Scientist: The target is a DUF403 domain-containing protein from the Parcubacteria group.

Target sequence: MTHNKAAFYFANLGADVLRCALAAESKNAKEYHSSLDRAYSTLRHIEKENRHAAYEEGILLLRGLEYARASRTLPAFREELNAIIEPFAARLSFV

Starting minibinder: MDLDYEKFDFTDEEKEKALSFARFYREAGKKGGEEVSEEERERFLRTLLALAYAMYFAAARNS

This is the structural model for those sequences.
Amino acid sequence: MTHNKAAFYFANLGADVLRCALAAESKNAKEYHSSLDRAYSTLRHIEKENRHAAYEEGILLLRGLEYARASRTLPAFREELNAIIEPFAARLSFV
Amino acid sequence: MDLDYEKFDFTDEEKEKALSFARFYREAGKKGGEEVSEEERERFLRTLLALAYAMYFAAARNS
């Protein structure tokens, strides 16, 4: 139960980071900040679950987002993130 | 506690995509004036694998 919960929080974190990248590309500051706030809230939940390794991993994901924002490469960041997700969806097509 | 992704049998393509993103991470950090160590890049690579595994769980749950 607890490991499934952490995976669920981490997937939500990824989705909000992706939304941040999309919002920045469309210059939607309101959506960027709301998505970022949700990402930080998700990190607090991970921390409360004493999942320190997952928490540190989530911090690195947000750091990557900030690096891409500061270097104005958020479109490339979004493409890299989607590339991580798509092969899993194709490979794991049961349910 | 753990996401248990370390036992997951990632394909060569999945590993290659994660390696690509880890290179991007280091390049983006350098562009912003940050020294991104090999250790930090390795940890980011593991973060990417954990994320891919977690997105699989999320997709399976929604189907």

Colleague: All structures and binding outcomes here are computed predictions, not measurements.

Scientist: Would a variant with S20->R and G29->K, both in the binder's first helix, bind more weakly or more strongly than the starting design?

Colleague: Far more weakly, the prediction says. Binder S20 hydrogen-bonds to target E80, and binder G29 grazes target Y67. With long, positive side chains at both positions, the binder has no reliable placement. Crowding is plausible, but neither change can be blamed alone. The starting design stays.

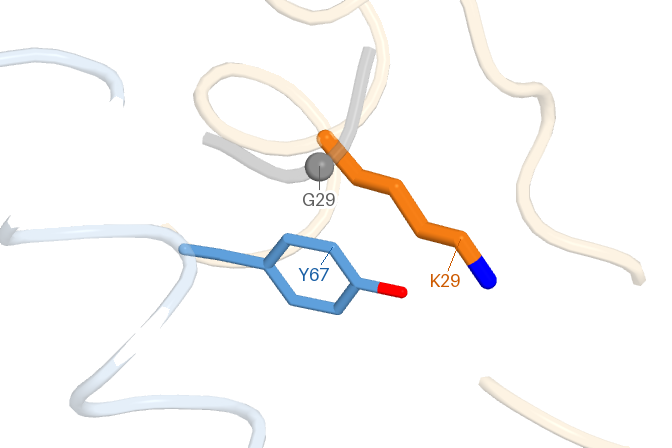
Binder G29->K beside target Y67, with the old side chain gray, the new one orange and the target blue. Dashes in these pictures mark polar contacts in a single prediction; the text goes by what most predictions agree on, which may be fewer bonds.

Scientist: Is binding lower or higher after binder F10->V, in the opening loop, and A18->F, in the first helix?

Colleague: Much lower, as modelled, so both are dropped. Binder F10 rests against target F88, while binder A18 only brushes target I84. The variant's bound arrangement is uncertain. Valine may leave a gap, or the new ring may lack room.

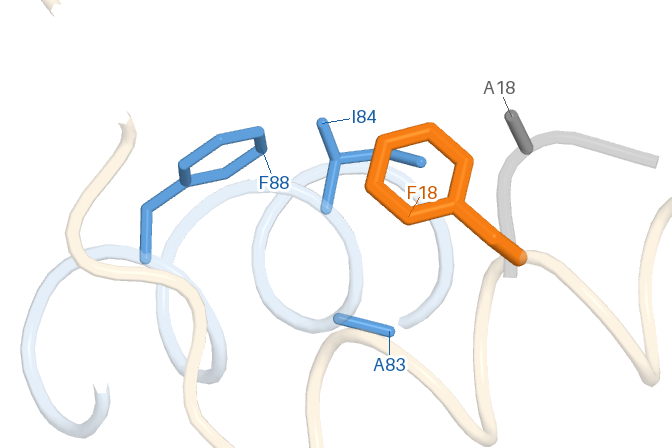
Binder A18->F, overlaid on the earlier design's pose, with target A83, I84 and F88.

Scientist: After binder F8->R in the opening loop and K31->R in the first helix, does it bind more or less avidly?

Colleague: Far less avidly, by prediction, and neither is kept. Binder F8 lies against target F88 and R91, and binder K31 against target S71. No dependable complex emerges afterward. Replacing a ring with a positive charge near target R91 could be unfavorable, though the pair doesn't isolate that.

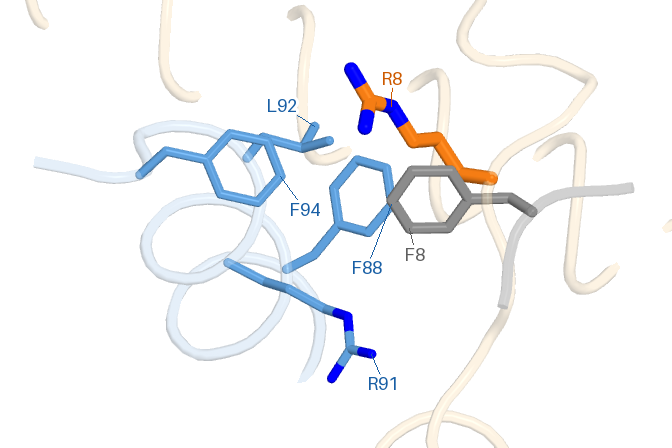
Binder F8->R with target F88, R91, L92 and F94.

Scientist: How would you categorise D9->Y in that loop: affinity-enhancing, affinity-reducing or affinity-neutral?

Colleague: Strongly affinity-reducing in the prediction, so it is discarded. Binder D9 hardly reaches target R91, and the tyrosine variant cannot be placed with confidence. So faint a contact doesn't explain so large a loss.

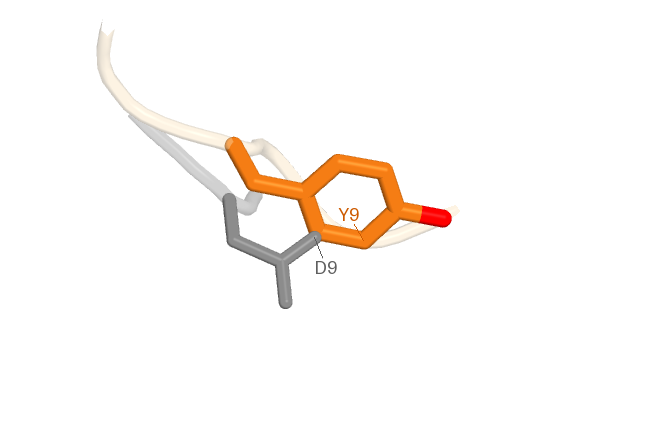
Binder D9->Y, with no target residue close enough to be drawn.

Scientist: If the binder acquires F8->I in the loop and A54->V in the second helix, which way would binding move?

Colleague: Sharply downward, as computed, so the starting design stands. Binder F8 contacts target F88 and R91, and binder A54 nestles against target A7, F10 and A11. The variant has no trustworthy binding geometry. Both replacements of binder F8 accompany large losses, but each has a partner change, and here valine could simply be too bulky.

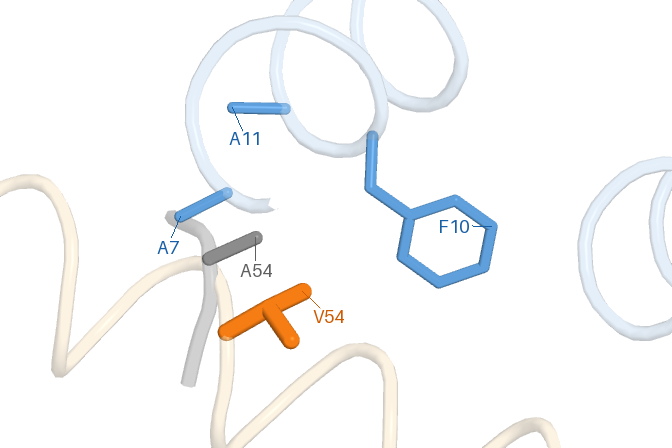
Binder A54->V with target A7, F10 and A11.

Scientist: Would the G32->A variant, changed late in the first helix, bind more weakly or more strongly?

Colleague: More strongly, the prediction suggests. Binder G32 has no consistent target contact, whereas alanine meets target Y67. Elsewhere, binder L3 picks up target F10. The methyl group probably adds nonpolar contact with the tyrosine ring, and alanine also favors a helix more than glycine does. This becomes the best design so far.

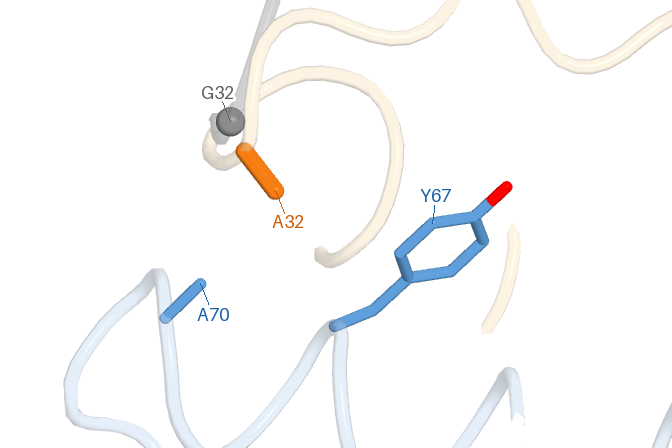
Binder G32->A with target Y67 and A70.

Scientist: From there, is binding lower or higher after F21->Y in the first helix and A50->S in the second?

Colleague: Predicted binding is far lower, so neither carries forward. Binder F21 sits among target F77, E80 and L81, and binder A50 touches target F10. The variant lacks a convincing bound position. Each change adds a hydroxyl to a largely nonpolar contact, where burying it may be costly.

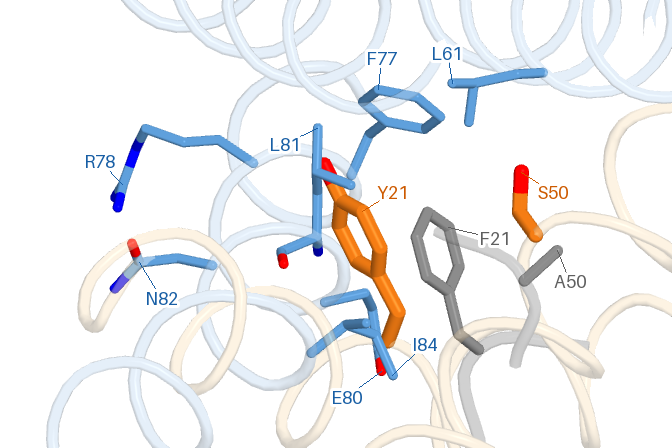
Binder F21->Y and A50->S, overlaid on the earlier design's pose, with target L61, F77, E80, L81 and I84.

Scientist: After A52->T and R61->Y, both in the second helix, does it bind more or less avidly?

Colleague: More avidly, as modelled, and both are kept. Binder A52 rests on target F88, while threonine only skims target I84 and F88. Binder R61 contacts target F8, but tyrosine has no steady partner in this variant. Elsewhere, binder K17 gains a hydrogen bond to the backbone of target A83, binder L51 reaches target I84, and binder F57 reaches target F8. Binder E14 loses its salt bridge to target R91, and binder Y56 leaves target L92. The benefit may therefore be indirect, and can't be assigned to either change.

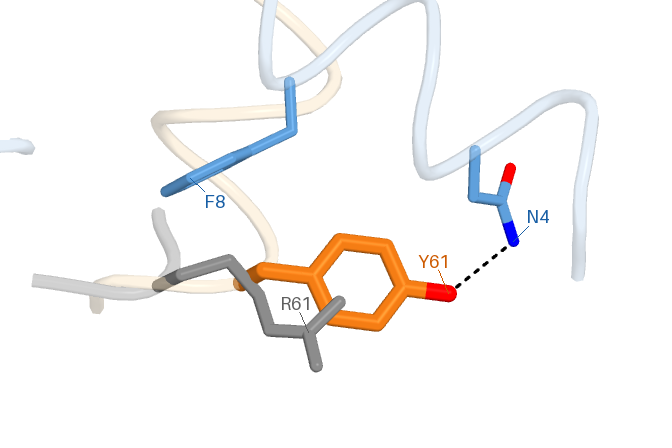
Binder R61->Y with target N4 and F8.

Scientist: Is K17->R in the first helix, with F57->V in the second, affinity-enhancing, reducing or neutral?

Colleague: Neutral, by prediction, so neither is adopted. Arginine keeps the lysine's contact with target A83 but loses the hydrogen bond. Valine retains target N4 and A7 but, unlike the ring, misses target F8. A new hydrogen bond from binder D2 to the backbone of target H52 may help compensate.

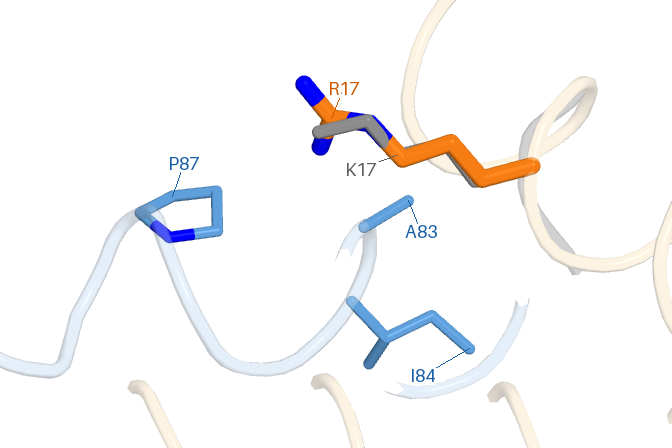
Binder K17->R with target A83, I84 and P87.

Scientist: Suppose the second helix acquires M55->V and N62->W. Where would binding move?

Colleague: Downward, as computed, so both are set aside. Binder M55 spans target A11, I85 and F88; valine trades target A11 for P87. Binder N62 just grazes target R91 and L92, while tryptophan lies against target F8 and R91. Binder Y56 and F57 also lose contacts. Methionine's flexible reach may matter, though tryptophan's bulk could be responsible too.

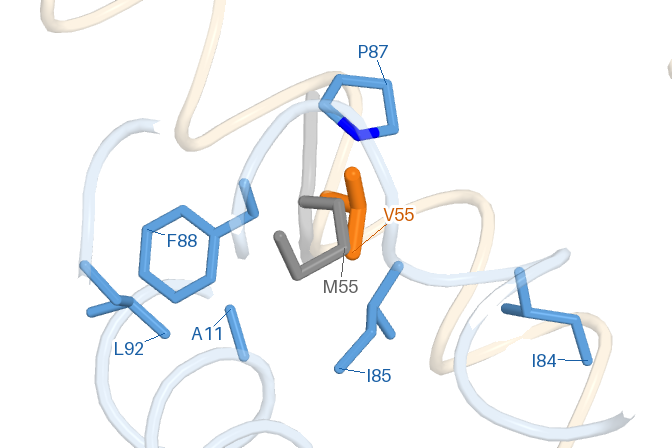
Binder M55->V with target A11, I85, P87 and F88.

Scientist: Would A28->L, in the first helix, bind more weakly or more strongly than the best design so far?

Colleague: More weakly, in the prediction, so alanine stays. Binder A28 touches target Y67, and leucine extends to target A68 and F77 as well. But binder F24 loses target A68 and T73, and binder K31 loses target S71. Leucine seems to gain its contacts by displacing its neighbors.

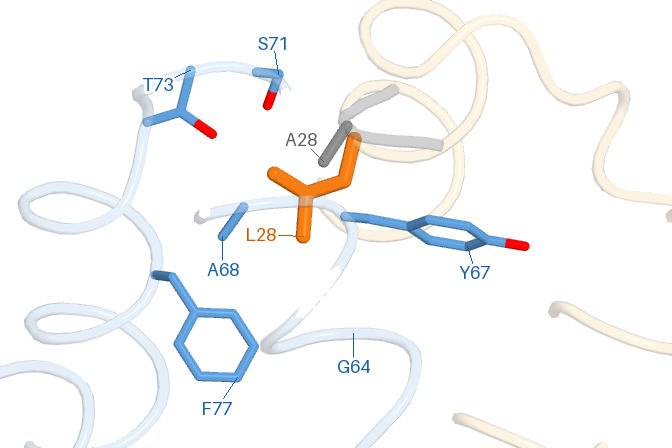
Binder A28->L with target Y67, A68, S71, T73 and F77.

Scientist: Is binding lower or higher after Y56->F in the second helix?

Colleague: Neither; predicted binding is essentially the same, and tyrosine remains. Either ring leans on target F88, suggesting that the hydroxyl is dispensable. Binder D2 gains hydrogen bonds to the backbone of target H52 and A53, without evident benefit.

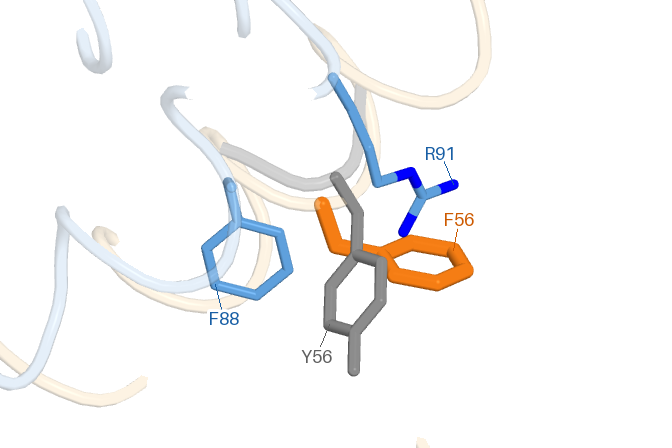
Binder Y56->F with target F88 and R91.

Scientist: With K17->L in the first helix and F44->A in the second, does it bind more or less avidly?

Colleague: Much less avidly, as modelled, so both are rejected. Leucine touches target A83 and I84 but cannot make the lysine's hydrogen bond to the target backbone. Binder F44 covers target L60 and L61, whereas alanine scarcely reaches the former. Uncovering those leucines is a plausible cost, though its effect can't be separated from the lost bond.

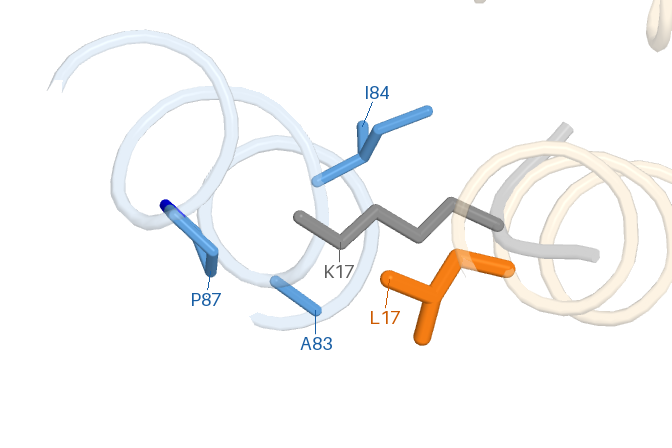
Binder K17->L with target A83, I84 and P87.

Scientist: Which category fits E14->Q in the first helix with L48->A in the second: enhancing, reducing or neutral?

Colleague: Affinity-enhancing, by prediction, giving a new best design so far. Binder E14 has no steady target contact by now, and glutamine only brushes target F88. Binder L48 presses on target I84, which alanine hardly touches. Meanwhile, binder F21 and T47 both gain target L61, and the backbone of binder F21 hydrogen-bonds to target E80. Less bulk may let the helices settle better, but the glutamine could also contribute.

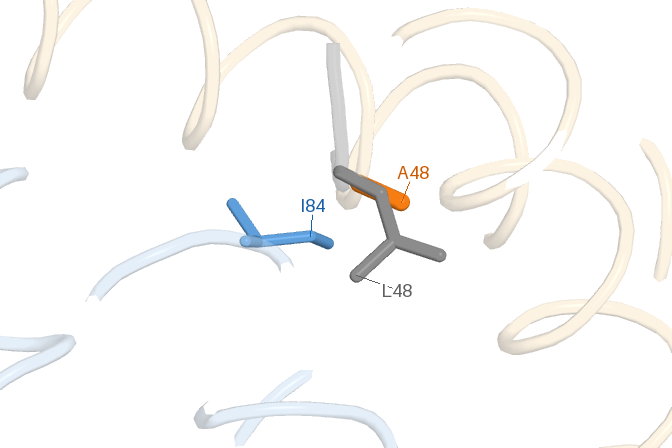
Binder L48->A with target I84.

Scientist: If that design takes on F21->P and G29->A in the first helix, which way would binding go?

Colleague: Steeply downward, as computed, and neither is retained. Binder F21 contacts target L61, F77, E80, L81 and I84; proline merely skims target E80 and I84. Alanine meets target Y67 more fully than glycine does, but binder A32 loses that residue and binder K17 loses target A83. Proline is the likelier cause, since it removes the ring and tends to disrupt helices.

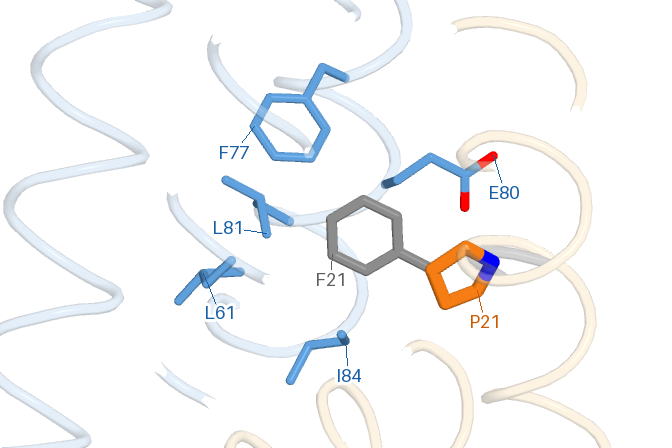
Binder F21->P with target L61, F77, E80, L81 and I84.

Scientist: Would a variant with A28->W and T52->W, one in each helix, bind more weakly or more strongly?

Colleague: Far more weakly, the prediction says, so both are dropped. Where alanine meets only target Y67, binder W28 adds target A68, T73, A76 and F77, hydrogen-bonding to the threonine. Binder W52 firms up faint contacts with target I84 and F88. Yet binder K17 loses target A83, and binder F24 loses target A68, as it does with A28->L. Added bulk again appears to disturb the existing fit.

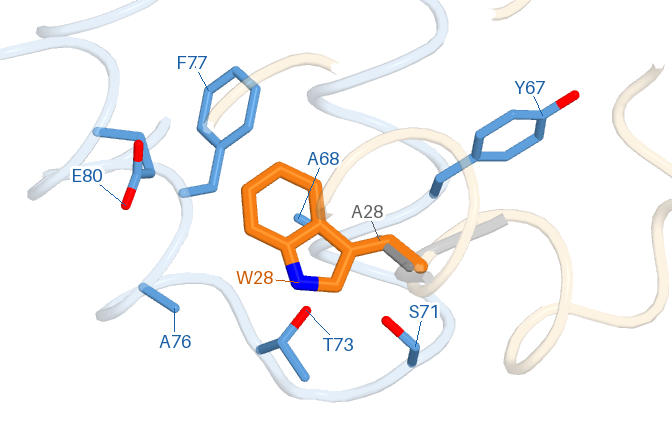
Binder A28->W with target Y67, A68, T73, A76 and F77.

Scientist: Is binding lower or higher after D2->E in the opening loop?

Colleague: About the same, as modelled, so aspartate stays. Binder D2 touches target R51 and A53 and hydrogen-bonds to the backbone of target H52, A53 and A54. The longer glutamate keeps only the contact with target R51, including a hydrogen bond from its own backbone. The lost bonds apparently add little, perhaps because water can replace them.

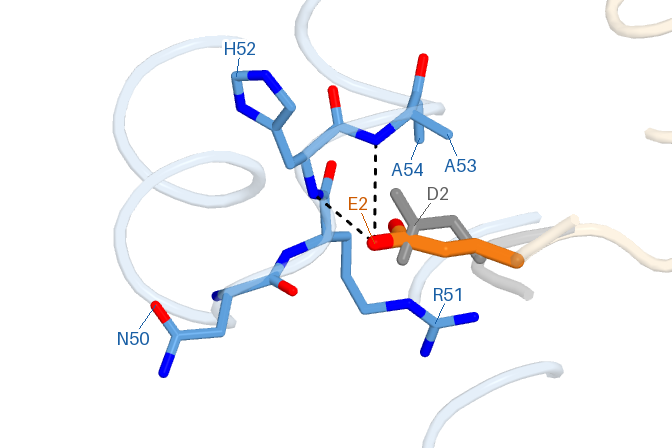
Binder D2->E with target R51, H52, A53 and A54.

Scientist: After F21->Y alone, does the binder hold the target more or less avidly?

Colleague: Far less avidly, by prediction, so phenylalanine stays. Tyrosine keeps target F77 but loses target L61, E80, L81 and I84. Binder F44 also loses target L61, and new hydrogen bonds from binder T47 to target E57 don't make up the difference. Here the hydroxyl alone is enough, probably because this pocket has neither room nor a suitable partner for it.

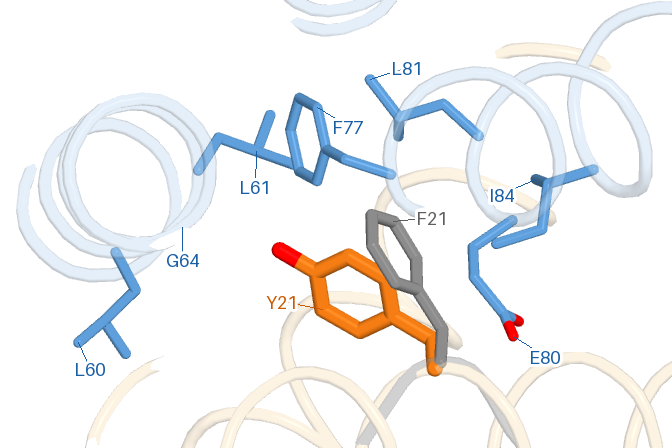
Binder F21->Y with target L61, F77, E80, L81 and I84.

Scientist: If the opening loop acquires D2->M, where would binding move?

Colleague: Probably nowhere; predicted binding stays flat, and the change is not adopted. Methionine still touches target R51 but makes none of the aspartate's hydrogen bonds. Together with D2->E, this suggests that neither those bonds nor the negative charge is essential.

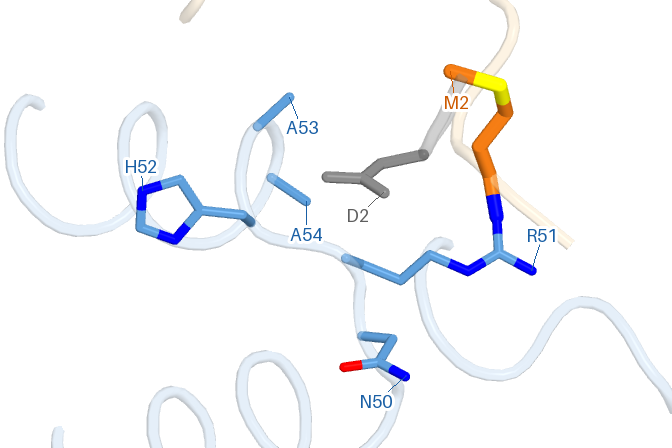
Binder D2->M with target R51, H52, A53 and A54.

Scientist: Which design is best overall?

Colleague: The one carrying E14->Q, G32->A, L48->A, A52->T and R61->Y, which is predicted to bind far better than the start, with a confidently modelled interface.

Final sequence: MDLDYEKFDFTDEQKEKALSFARFYREAGKKAGEEVSEEERERFLRTALALTYAMYFAAAYNS

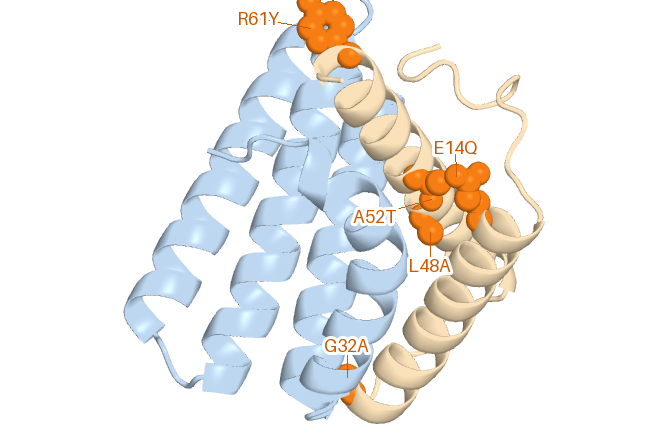
The final complex, with the target pale blue, the binder pale orange and side chains that differ from the start as orange spheres.

Scientist: What does this target want from a binder?

Colleague: The predictions favor a closely fitted, mostly nonpolar face. The clearest preference is phenylalanine at binder position 21, among target L61, F77, L81 and I84. Paired changes tentatively support a large hydrophobic residue at binder 44 over target L60 and L61, and methionine at binder 55 reaching target A11 and F88. Binder F24 and Y25 add aromatic contacts, while binder S20 and E40 pair with target E80 and R63, though none is tested alone.

Small residues matter too. Alanine is favored at binder 28 and 32 against target Y67, and possibly at binder 48, 50 and 54. Binder position 2 is tolerant, and 56 accepts tyrosine or phenylalanine. The predictions argue against tyrosine or proline at binder 21, tyrosine at binder 9, and bulk at binder 28, where extra contacts come at the neighbors' expense.